Engineer: The target is a bacterial DUF1330 domain-containing protein, possibly just one domain of it, and the binder is an antibody Fv.

Target sequence: MSAYVVTHVRVHDADEYEGFLAAAMPLFKKWGGEIVVGSTECTALEGECPSRVVVQRFPDADSARGFYESEERRNLRDATSECCTFHAILLGDDA

Starting heavy (HC) and light (LC) chains, each numbered sequentially: VH: QVQLRESGPGLVKPSQTLSLTCTVSGDSVLSSVVNWNWIRQRPGRGLEWIGYILRFGITEYNPSLRSRIAISLETAKNQLSLRLSSVSAADTAIYYCARAKFELLIGGFTFGFDFWGQGTLVTVSS VL: DIQMTQSPSSLSASVGDRVTITCRASHNVGNLVNWYQQKPGKAPKLLIYAADKLQSGVPSRFSGSGSRTDFTLTISSLQPEDFAAYYCQQDETTPLTFGQGTRLEIK

This is the structural model for those sequences.
Amino acid sequence: MSAYVVTHVRVHDADEYEGFLAAAMPLFKKWGGEIVVGSTECTALEGECPSRVVVQRFPDADSARGFYESEERRNLRDATSECCTFHAILLGDDA
Amino acid sequence: QVQLRESGPGLVKPSQTLSLTCTVSGDSVLSSVVNWNWIRQRPGRGLEWIGYILRFGITEYNPSLRSRIAISLETAKNQLSLRLSSVSAADTAIYYCARAKFELLIGGFTFGFDFWGQGTLVTVSS
Amino acid sequence: DIQMTQSPSSLSASVGDRVTITCRASHNVGNLVNWYQQKPGKAPKLLIYAADKLQSGVPSRFSGSGSRTDFTLTISSLQPEDFAAYYCQQDETTPLTFGQGTRLEIK
Repeated sequence: MSAYVVTHVRVHDADEYEGFLAAAMPLFKKWGGEIVVGSTECTALEGECPSRVVVQRFPDADSARGFYESEERRNLRDATSECCTFHAILLGDDA
Repeated sequence: QVQLRESGPGLVKPSQTLSLTCTVSGDSVLSSVVNWNWIRQRPGRGLEWIGYILRFGITEYNPSLRSRIAISLETAKNQLSLRLSSVSAADTAIYYCARAKFELLIGGFTFGFDFWGQGTLVTVSS
Repeated sequence: DIQMTQSPSSLSASVGDRVTITCRASHNVGNLVNWYQQKPGKAPKLLIYAADKLQSGVPSRFSGSGSRTDFTLTISSLQPEDFAAYYCQQDETTPLTFGQGTRLEIK
């Protein structure tokens, strides 16, 4: 059963964010991740929206957690912590 | 202008370790949107990807060679290196270093090899 | 591993001809196929990336098309300097893999 992750990203340094993506996207794909919807800008229909919203799909919740909890991703986020503010929400997590 | 140049011994004996260096000019090996690759071309076999390294030391290796490969960055000299252990005649090839630049696409990403070194021939022989 | 199979393995053509080289992937690779030209004694040179995007500095007579598993490199009017080997390469998953190559000879 597919799991979905919704991410909200506020970008503070565009070059560092692109560098994060260059390293993170291969890892994301390795864990079975796919981009369902991605936007460099959103339109607020009600309330405020972040700089970027991405909807990701994984084969299952364990794969999504595997990617987000991986040592490789943790190290990348630590090395690029000033680029951006991430909020990631896992949907469809039926343990 | 980005330029890559491979260097190392042209002759290596069987069972030894092959060591190559790629010197980069016109770009930094720590550039955030690239990865650095080794690719070889064995006689009559076409091109074979060996592996890549990103800044922060993240590597991926071809599974067929993984147990014998180490790729590293030498940041003070703006270089990357390849070590391939326990070589045999099957490792005789022209070895290239290449830059791959990240580009985000709708629905994916790509790393095209946009700059290559001129290549260095390594012969494994007694 | 994703296998890339090119055809033909060799091809003879005259200056001015339209030349087509094909590449088939063993698995769906989306549009993540690159094409390279390699002249004798030289390193490969990127021609096309992401199936149909022309690399900067590459003549417009080169074009690419295809998606999923079937890809084509086209030279619309062959020039004498186009004598070379041509390789496709998939960029979908590691290990990154190349086609076996197509040798283009000028009659």

Where does the binder sit?

Analyst: On a mainly helical face beside some strands. Every structure and outcome here is computed, not measured. In CDR-H3, HC F102, F109 and F111 cover the target stretch from E18 to K29. In CDR-H2, HC L54, F56 and I58 meet target A23, A79 and L76, respectively. HC E60 forms a salt bridge with target K30, and LC E92 with target K29.

Engineer: Would HC L104Y, in CDR-H3, hurt the binder's grip?

Analyst: Yes, it is predicted to weaken binding. The leucine only grazes target L21 and R52, and the mutant cannot be placed reliably, so the cause is unclear.

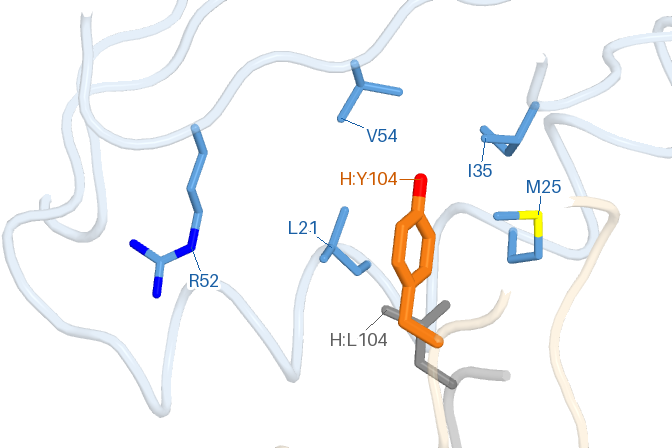
HC L104Y near target L21, M25 and R52, with the old side chain gray, the new one orange and target residues blue. In every panel, a dashed line is a polar contact in that particular model; the discussion ignores those that don't recur across predictions.

Engineer: How would you characterise the impact of HC F102L?

Analyst: The modelled bound state is destabilised. The phenylalanine lies against target E18, L21, A22 and M25. The mutant has no dependable pose, but leucine may be too small to cover this largely nonpolar patch.

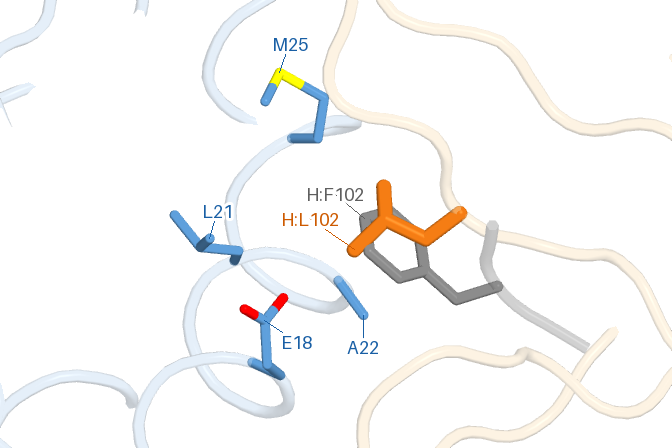
HC F102L with target E18, L21, A22 and M25.

Engineer: Tell me whether HC G107R, in CDR-H3, leaves binding better or worse.

Analyst: Better, by prediction, so it becomes the current lead. Glycine makes no lasting contact, whereas arginine hydrogen-bonds to the backbone of target V36. Its reach probably helps tie the loop to the strand.

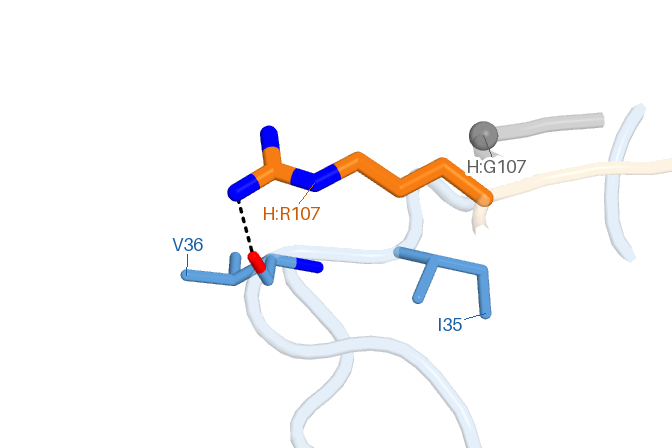
HC G107R with target I35 and V36.

Engineer: Is binding lower or higher after HC S32L, in CDR-H1, with HC F111L?

Analyst: Much lower, the predictions say. In the current lead, the serine brushes target G19 and A22, and the phenylalanine rests on target A22 and P26. Losing that ring could matter, but no trustworthy pose emerges, and neither replacement can be singled out.

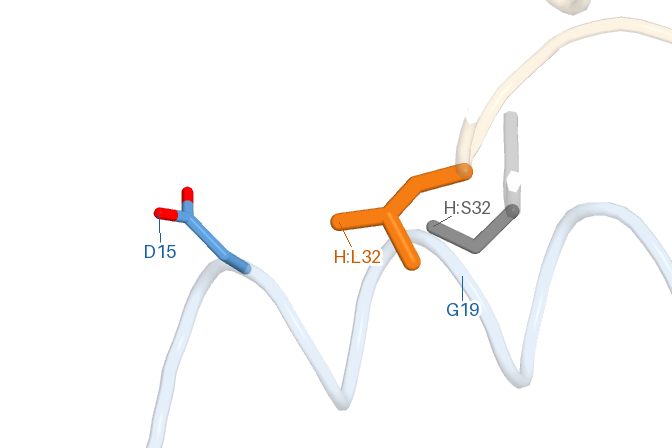
HC S32L with target D15 and G19.

Engineer: Would HC L54S with HC I106L hurt the grip?

Analyst: No, the pair should improve it, and both are kept. Serine gives up the leucine's contact with target A23, which HC F56 takes over. HC L106, in CDR-H3, skims target I35 as well as the G38 that isoleucine touched. Making room for the ring might help, though the credit cannot be divided.

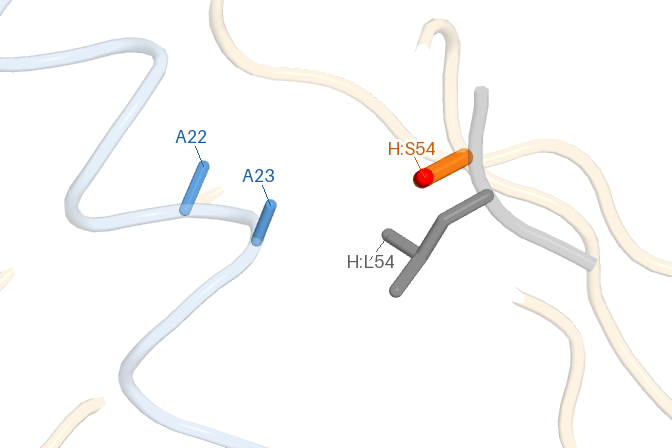
HC L54S with target A22 and A23.

Engineer: What does HC S32G do to the bound state?

Analyst: It is predicted to destabilise it. Glycine keeps the serine's light contact with target E18, G19 and A22 but not D15, and HC F102 loses its packing against target E18. The loop may sit less well in this setting.

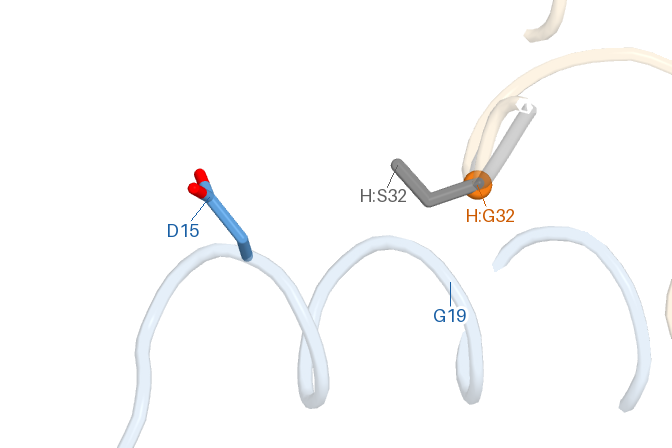
HC S32G with target D15 and G19.

Engineer: Do HC V33P, L106I and R107Q together leave binding better or worse?

Analyst: Neither; computed binding looks about equal, and the current lead stays. Proline meets target E18 as valine did. Isoleucine loses the faint contact with target I35, and glutamine drops the arginine's, by now slight, with target I35 and V36. A new hydrogen bond from HC S32 to the target G19 backbone may compensate.

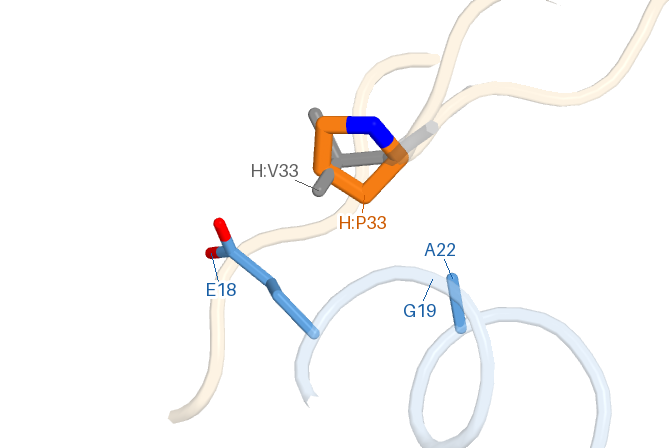
HC V33P with target E18, G19 and A22.

Engineer: Is binding lower or higher after HC S32R?

Analyst: Predicted higher, making this mutant the current lead. The serine's glancing contacts give way to an arginine lying against target D15 and E16. Positive charge plausibly suits that acidic pair, and the gain comes despite HC E60 losing its salt bridge to target K30.

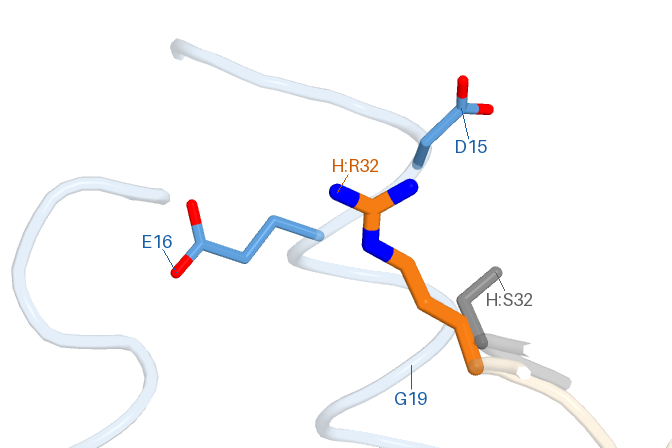
HC S32R with target D15, E16 and G19.

Engineer: Would HC S54D, with HC G112Y in CDR-H3, weaken the grip?

Analyst: No, it is expected to strengthen it, and both carry forward. Aspartate just reaches target A23, where serine had no stable contact, and neither glycine nor tyrosine engages the target. HC E60 regains its bridge to target K30, so the benefit may be indirect.

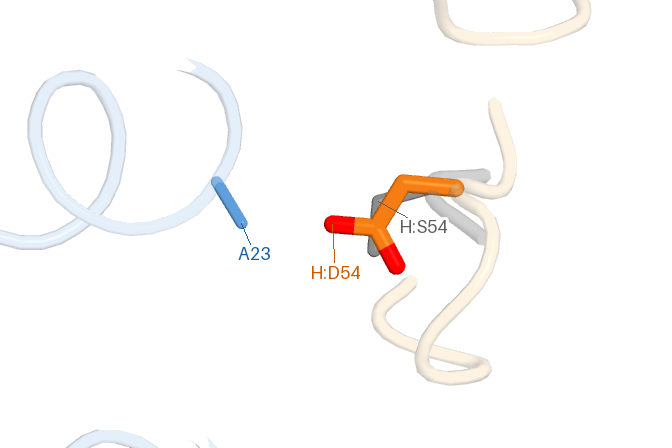
HC S54D with target A23.

Engineer: How would you characterise HC S31K, R32G and V33G together in CDR-H1?

Analyst: The modelled bound state is stabilised, and this is now the current lead. HC K31 lightly touches target D15, where serine made no contact. HC G32 trades the arginine's salt bridge with target E16 for a backbone hydrogen bond to target D15. HC G33 skims target E18, G19 and A22 in place of the valine's packing against E18.

Elsewhere, HC R55 forms a salt bridge with target D15, HC F56 reaches target G19, and the backbones of HC L106 and target G38 hydrogen-bond. HC F102 and F109 let go of target E18 and P26, respectively. A slimmer loop may let the binder reseat. Since glycine at HC 32 alone fared worse, context seems to matter.

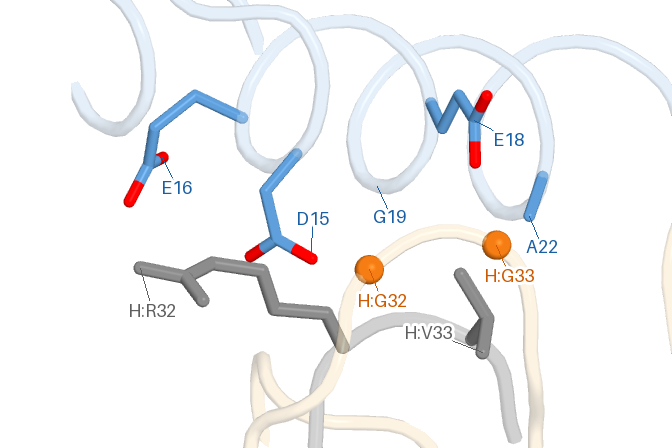
HC R32G and V33G with target D15, E16, E18, G19 and A22.

Engineer: Tell me whether HC G32N with G33M makes binding better or worse.

Analyst: Worse, as modelled. Asparagine hydrogen-bonds to the target D15 backbone and meets G19, methionine presses against target E18, and HC F109 recovers target P26. But HC R55 loses its salt bridge and HC L106 its backbone bond. The added bulk may shift the binder's seating.

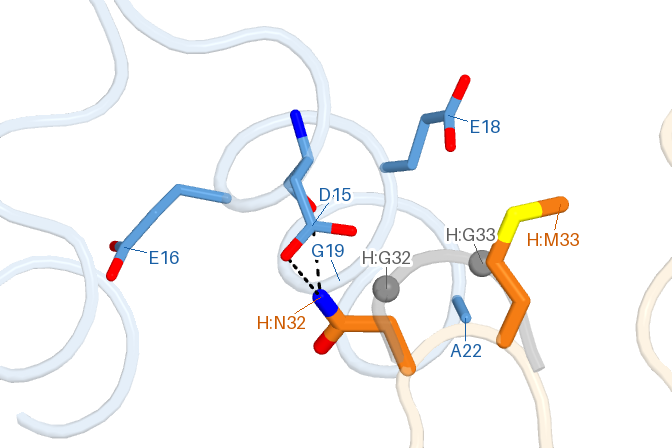
HC G32N and G33M with target D15, E18 and G19.

Engineer: Is binding lower or higher after HC F56Y?

Analyst: Neither; it is predicted to be essentially the same, so phenylalanine stays. Both rings contact target G19, A23, L76, A79 and T80. Tyrosine adds a hydrogen bond to the target F20 backbone, which may only repay the cost of taking its hydroxyl out of water.

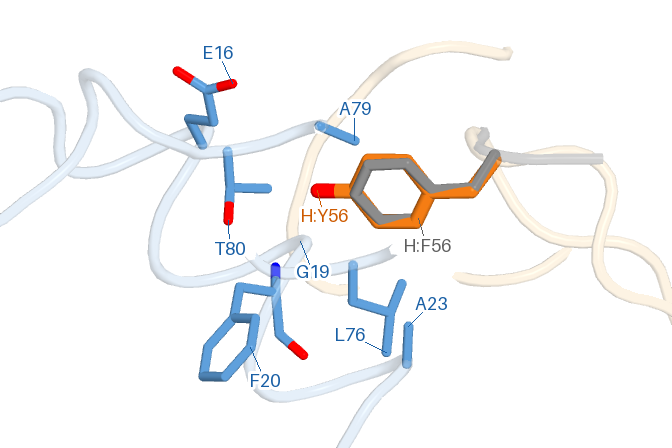
HC F56Y with target G19, F20, A23, L76, A79 and T80.

Engineer: Would HC G33D with HC L106F hurt the grip?

Analyst: Yes, binding is expected to weaken. Phenylalanine keeps the leucine's backbone bond to target G38 and adds packing against V37. Aspartate grazes target E18 and A22, without the glycine's touch on G19. An acid beside target E18 could be repelled, though neither replacement is isolated.

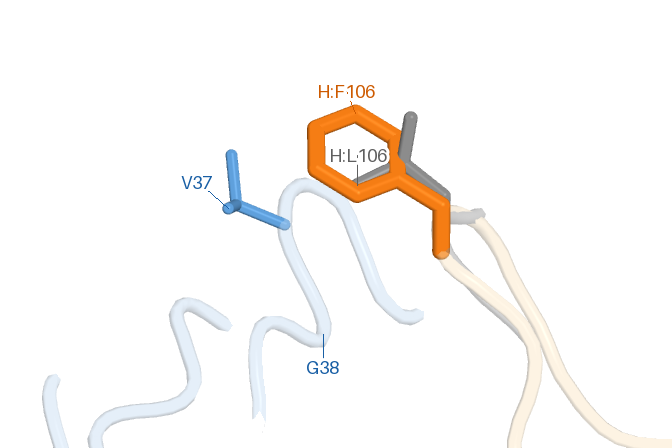
HC L106F with target V37 and G38.

Engineer: What is the impact of HC R55K with HC F111H on the bound state?

Analyst: It is destabilised in the predictions. Lysine preserves the salt bridge to target D15. Histidine only brushes target A22, where phenylalanine covered A22 and P26. That makes the smaller, more polar ring the likelier cause, though both change at once.

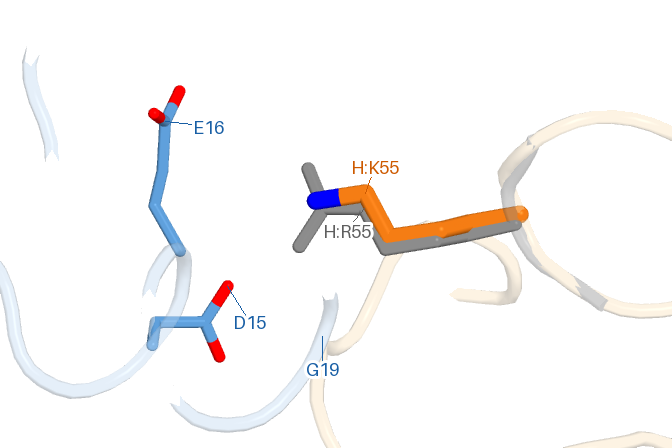
HC R55K with target D15, E16 and G19.

Engineer: Does HC G33L by itself leave binding better or worse?

Analyst: Worse, by prediction. Leucine packs against target E18 and A22, which glycine only skimmed, and HC R55 gains contact with target G19 and a hydrogen bond to the D15 backbone. These gains don't explain the decline; perhaps this version of the loop needs glycine's flexibility or small size.

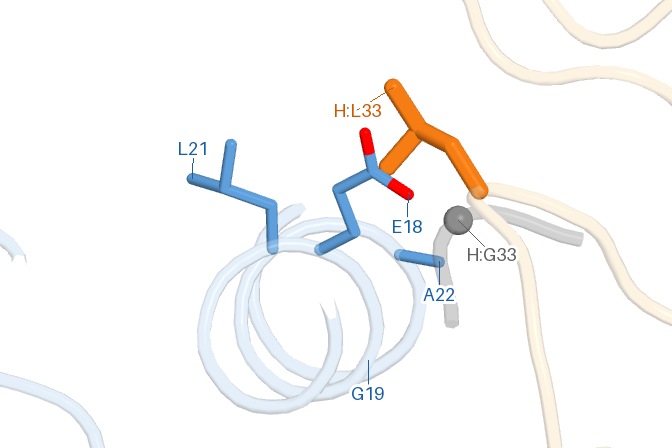
HC G33L with target E18, G19, L21 and A22.

Engineer: Is binding lower or higher with HC Y52W, in CDR-H2, plus HC G108S, in CDR-H3?

Analyst: Neither; modelled binding is about level, and the pair is not kept. Tryptophan grazes target P26, where tyrosine had no persistent contact. Serine touches target I35 as faintly as glycine, and HC F109 now leans on that residue. These additions appear peripheral.

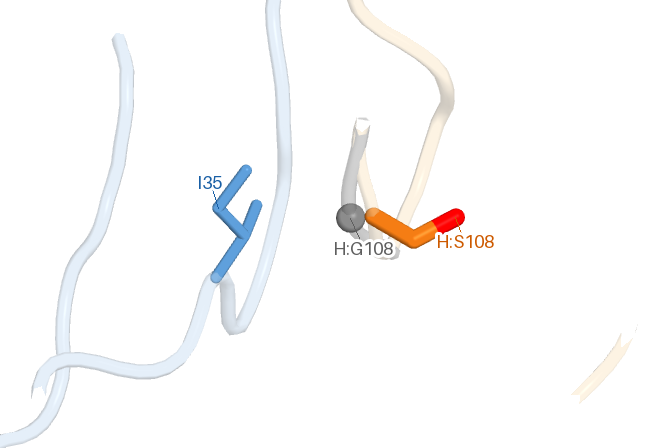
HC G108S with target I35.

Engineer: Would HC F56R hurt the grip?

Analyst: Yes, it should weaken binding. Arginine keeps target L76 but loses the ring's contacts with G19, A23, A79 and T80, probably because a flexible, charged chain fits this mostly nonpolar surface poorly. HC E60 also loses its bridge to target K30. A new bridge from HC K101 to target E18 and contact between HC F109 and target P26 do not make up for it.

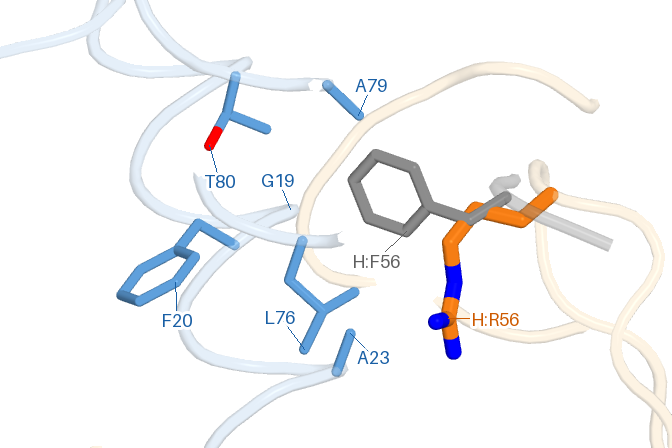
HC F56R with target G19, A23, L76, A79 and T80.

Engineer: How would you characterise the impact of HC F102H?

Analyst: The computed bound state is greatly destabilised. Histidine retains target A22 but loses L21 and M25. HC F109 shifts from target K29 to L21 and A22, HC F111 loses target P26, and LC E92 loses its salt bridge to target K29. As with leucine, this suggests that a large nonpolar ring here supports the surrounding interface.

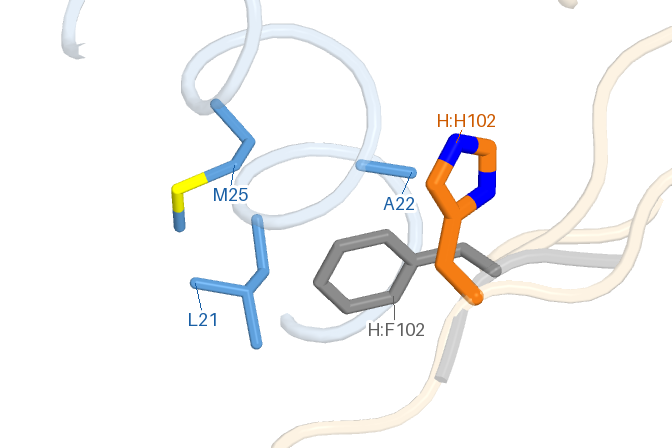
HC F102H with target L21, A22 and M25.

Engineer: Which design is best overall?

Analyst: The one carrying HC S31K, S32G, V33G, L54D, I106L, G107R and G112Y, with LC unchanged. It is predicted to bind far better than the start, and its interface is modelled with confidence.

Final sequences: VH: QVQLRESGPGLVKPSQTLSLTCTVSGDSVLKGGVNWNWIRQRPGRGLEWIGYIDRFGITEYNPSLRSRIAISLETAKNQLSLRLSSVSAADTAIYYCARAKFELLLRGFTFYFDFWGQGTLVTVSS VL: DIQMTQSPSSLSASVGDRVTITCRASHNVGNLVNWYQQKPGKAPKLLIYAADKLQSGVPSRFSGSGSRTDFTLTISSLQPEDFAAYYCQQDETTPLTFGQGTRLEIK

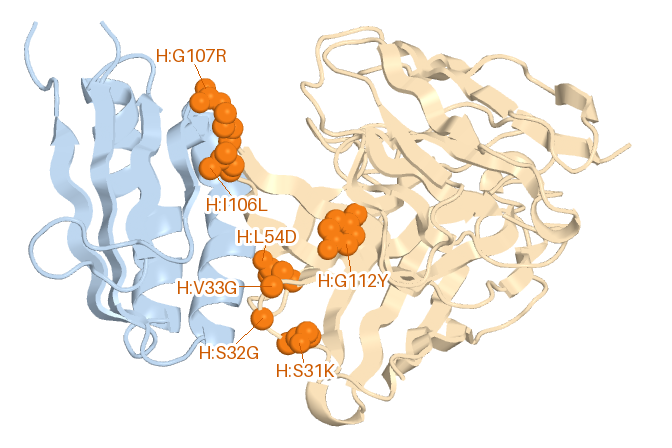
The whole final complex, with the target pale blue, the binder pale orange and side chains that differ from the start as orange spheres.

Engineer: So what does this target want from a binder?

Analyst: The predictions favor an aromatic core: phenylalanine at HC 102 against target L21, A22 and M25, and phenylalanine or tyrosine at HC 56 between the helices bearing target A23 and A79. HC F109 and F111 extend that cover, though neither is tested alone.

Around the core, the favored design pairs HC R55 with target D15, HC E60 with target K30 and LC E92 with target K29. HC R107 and the HC L106 backbone hydrogen-bond to the target strand at V36 and G38, although a mutant with glutamine at HC 107 holds level alongside other replacements. Glycines at HC 32 and 33, arriving together with HC K31, let CDR-H1 lie against the target helix.

The predictions argue against leucine or histidine at HC 102, arginine at HC 56, tyrosine at HC 104, and restoring bulk at HC 33 in the final loop. Extra contacts alone do not ensure better predicted binding.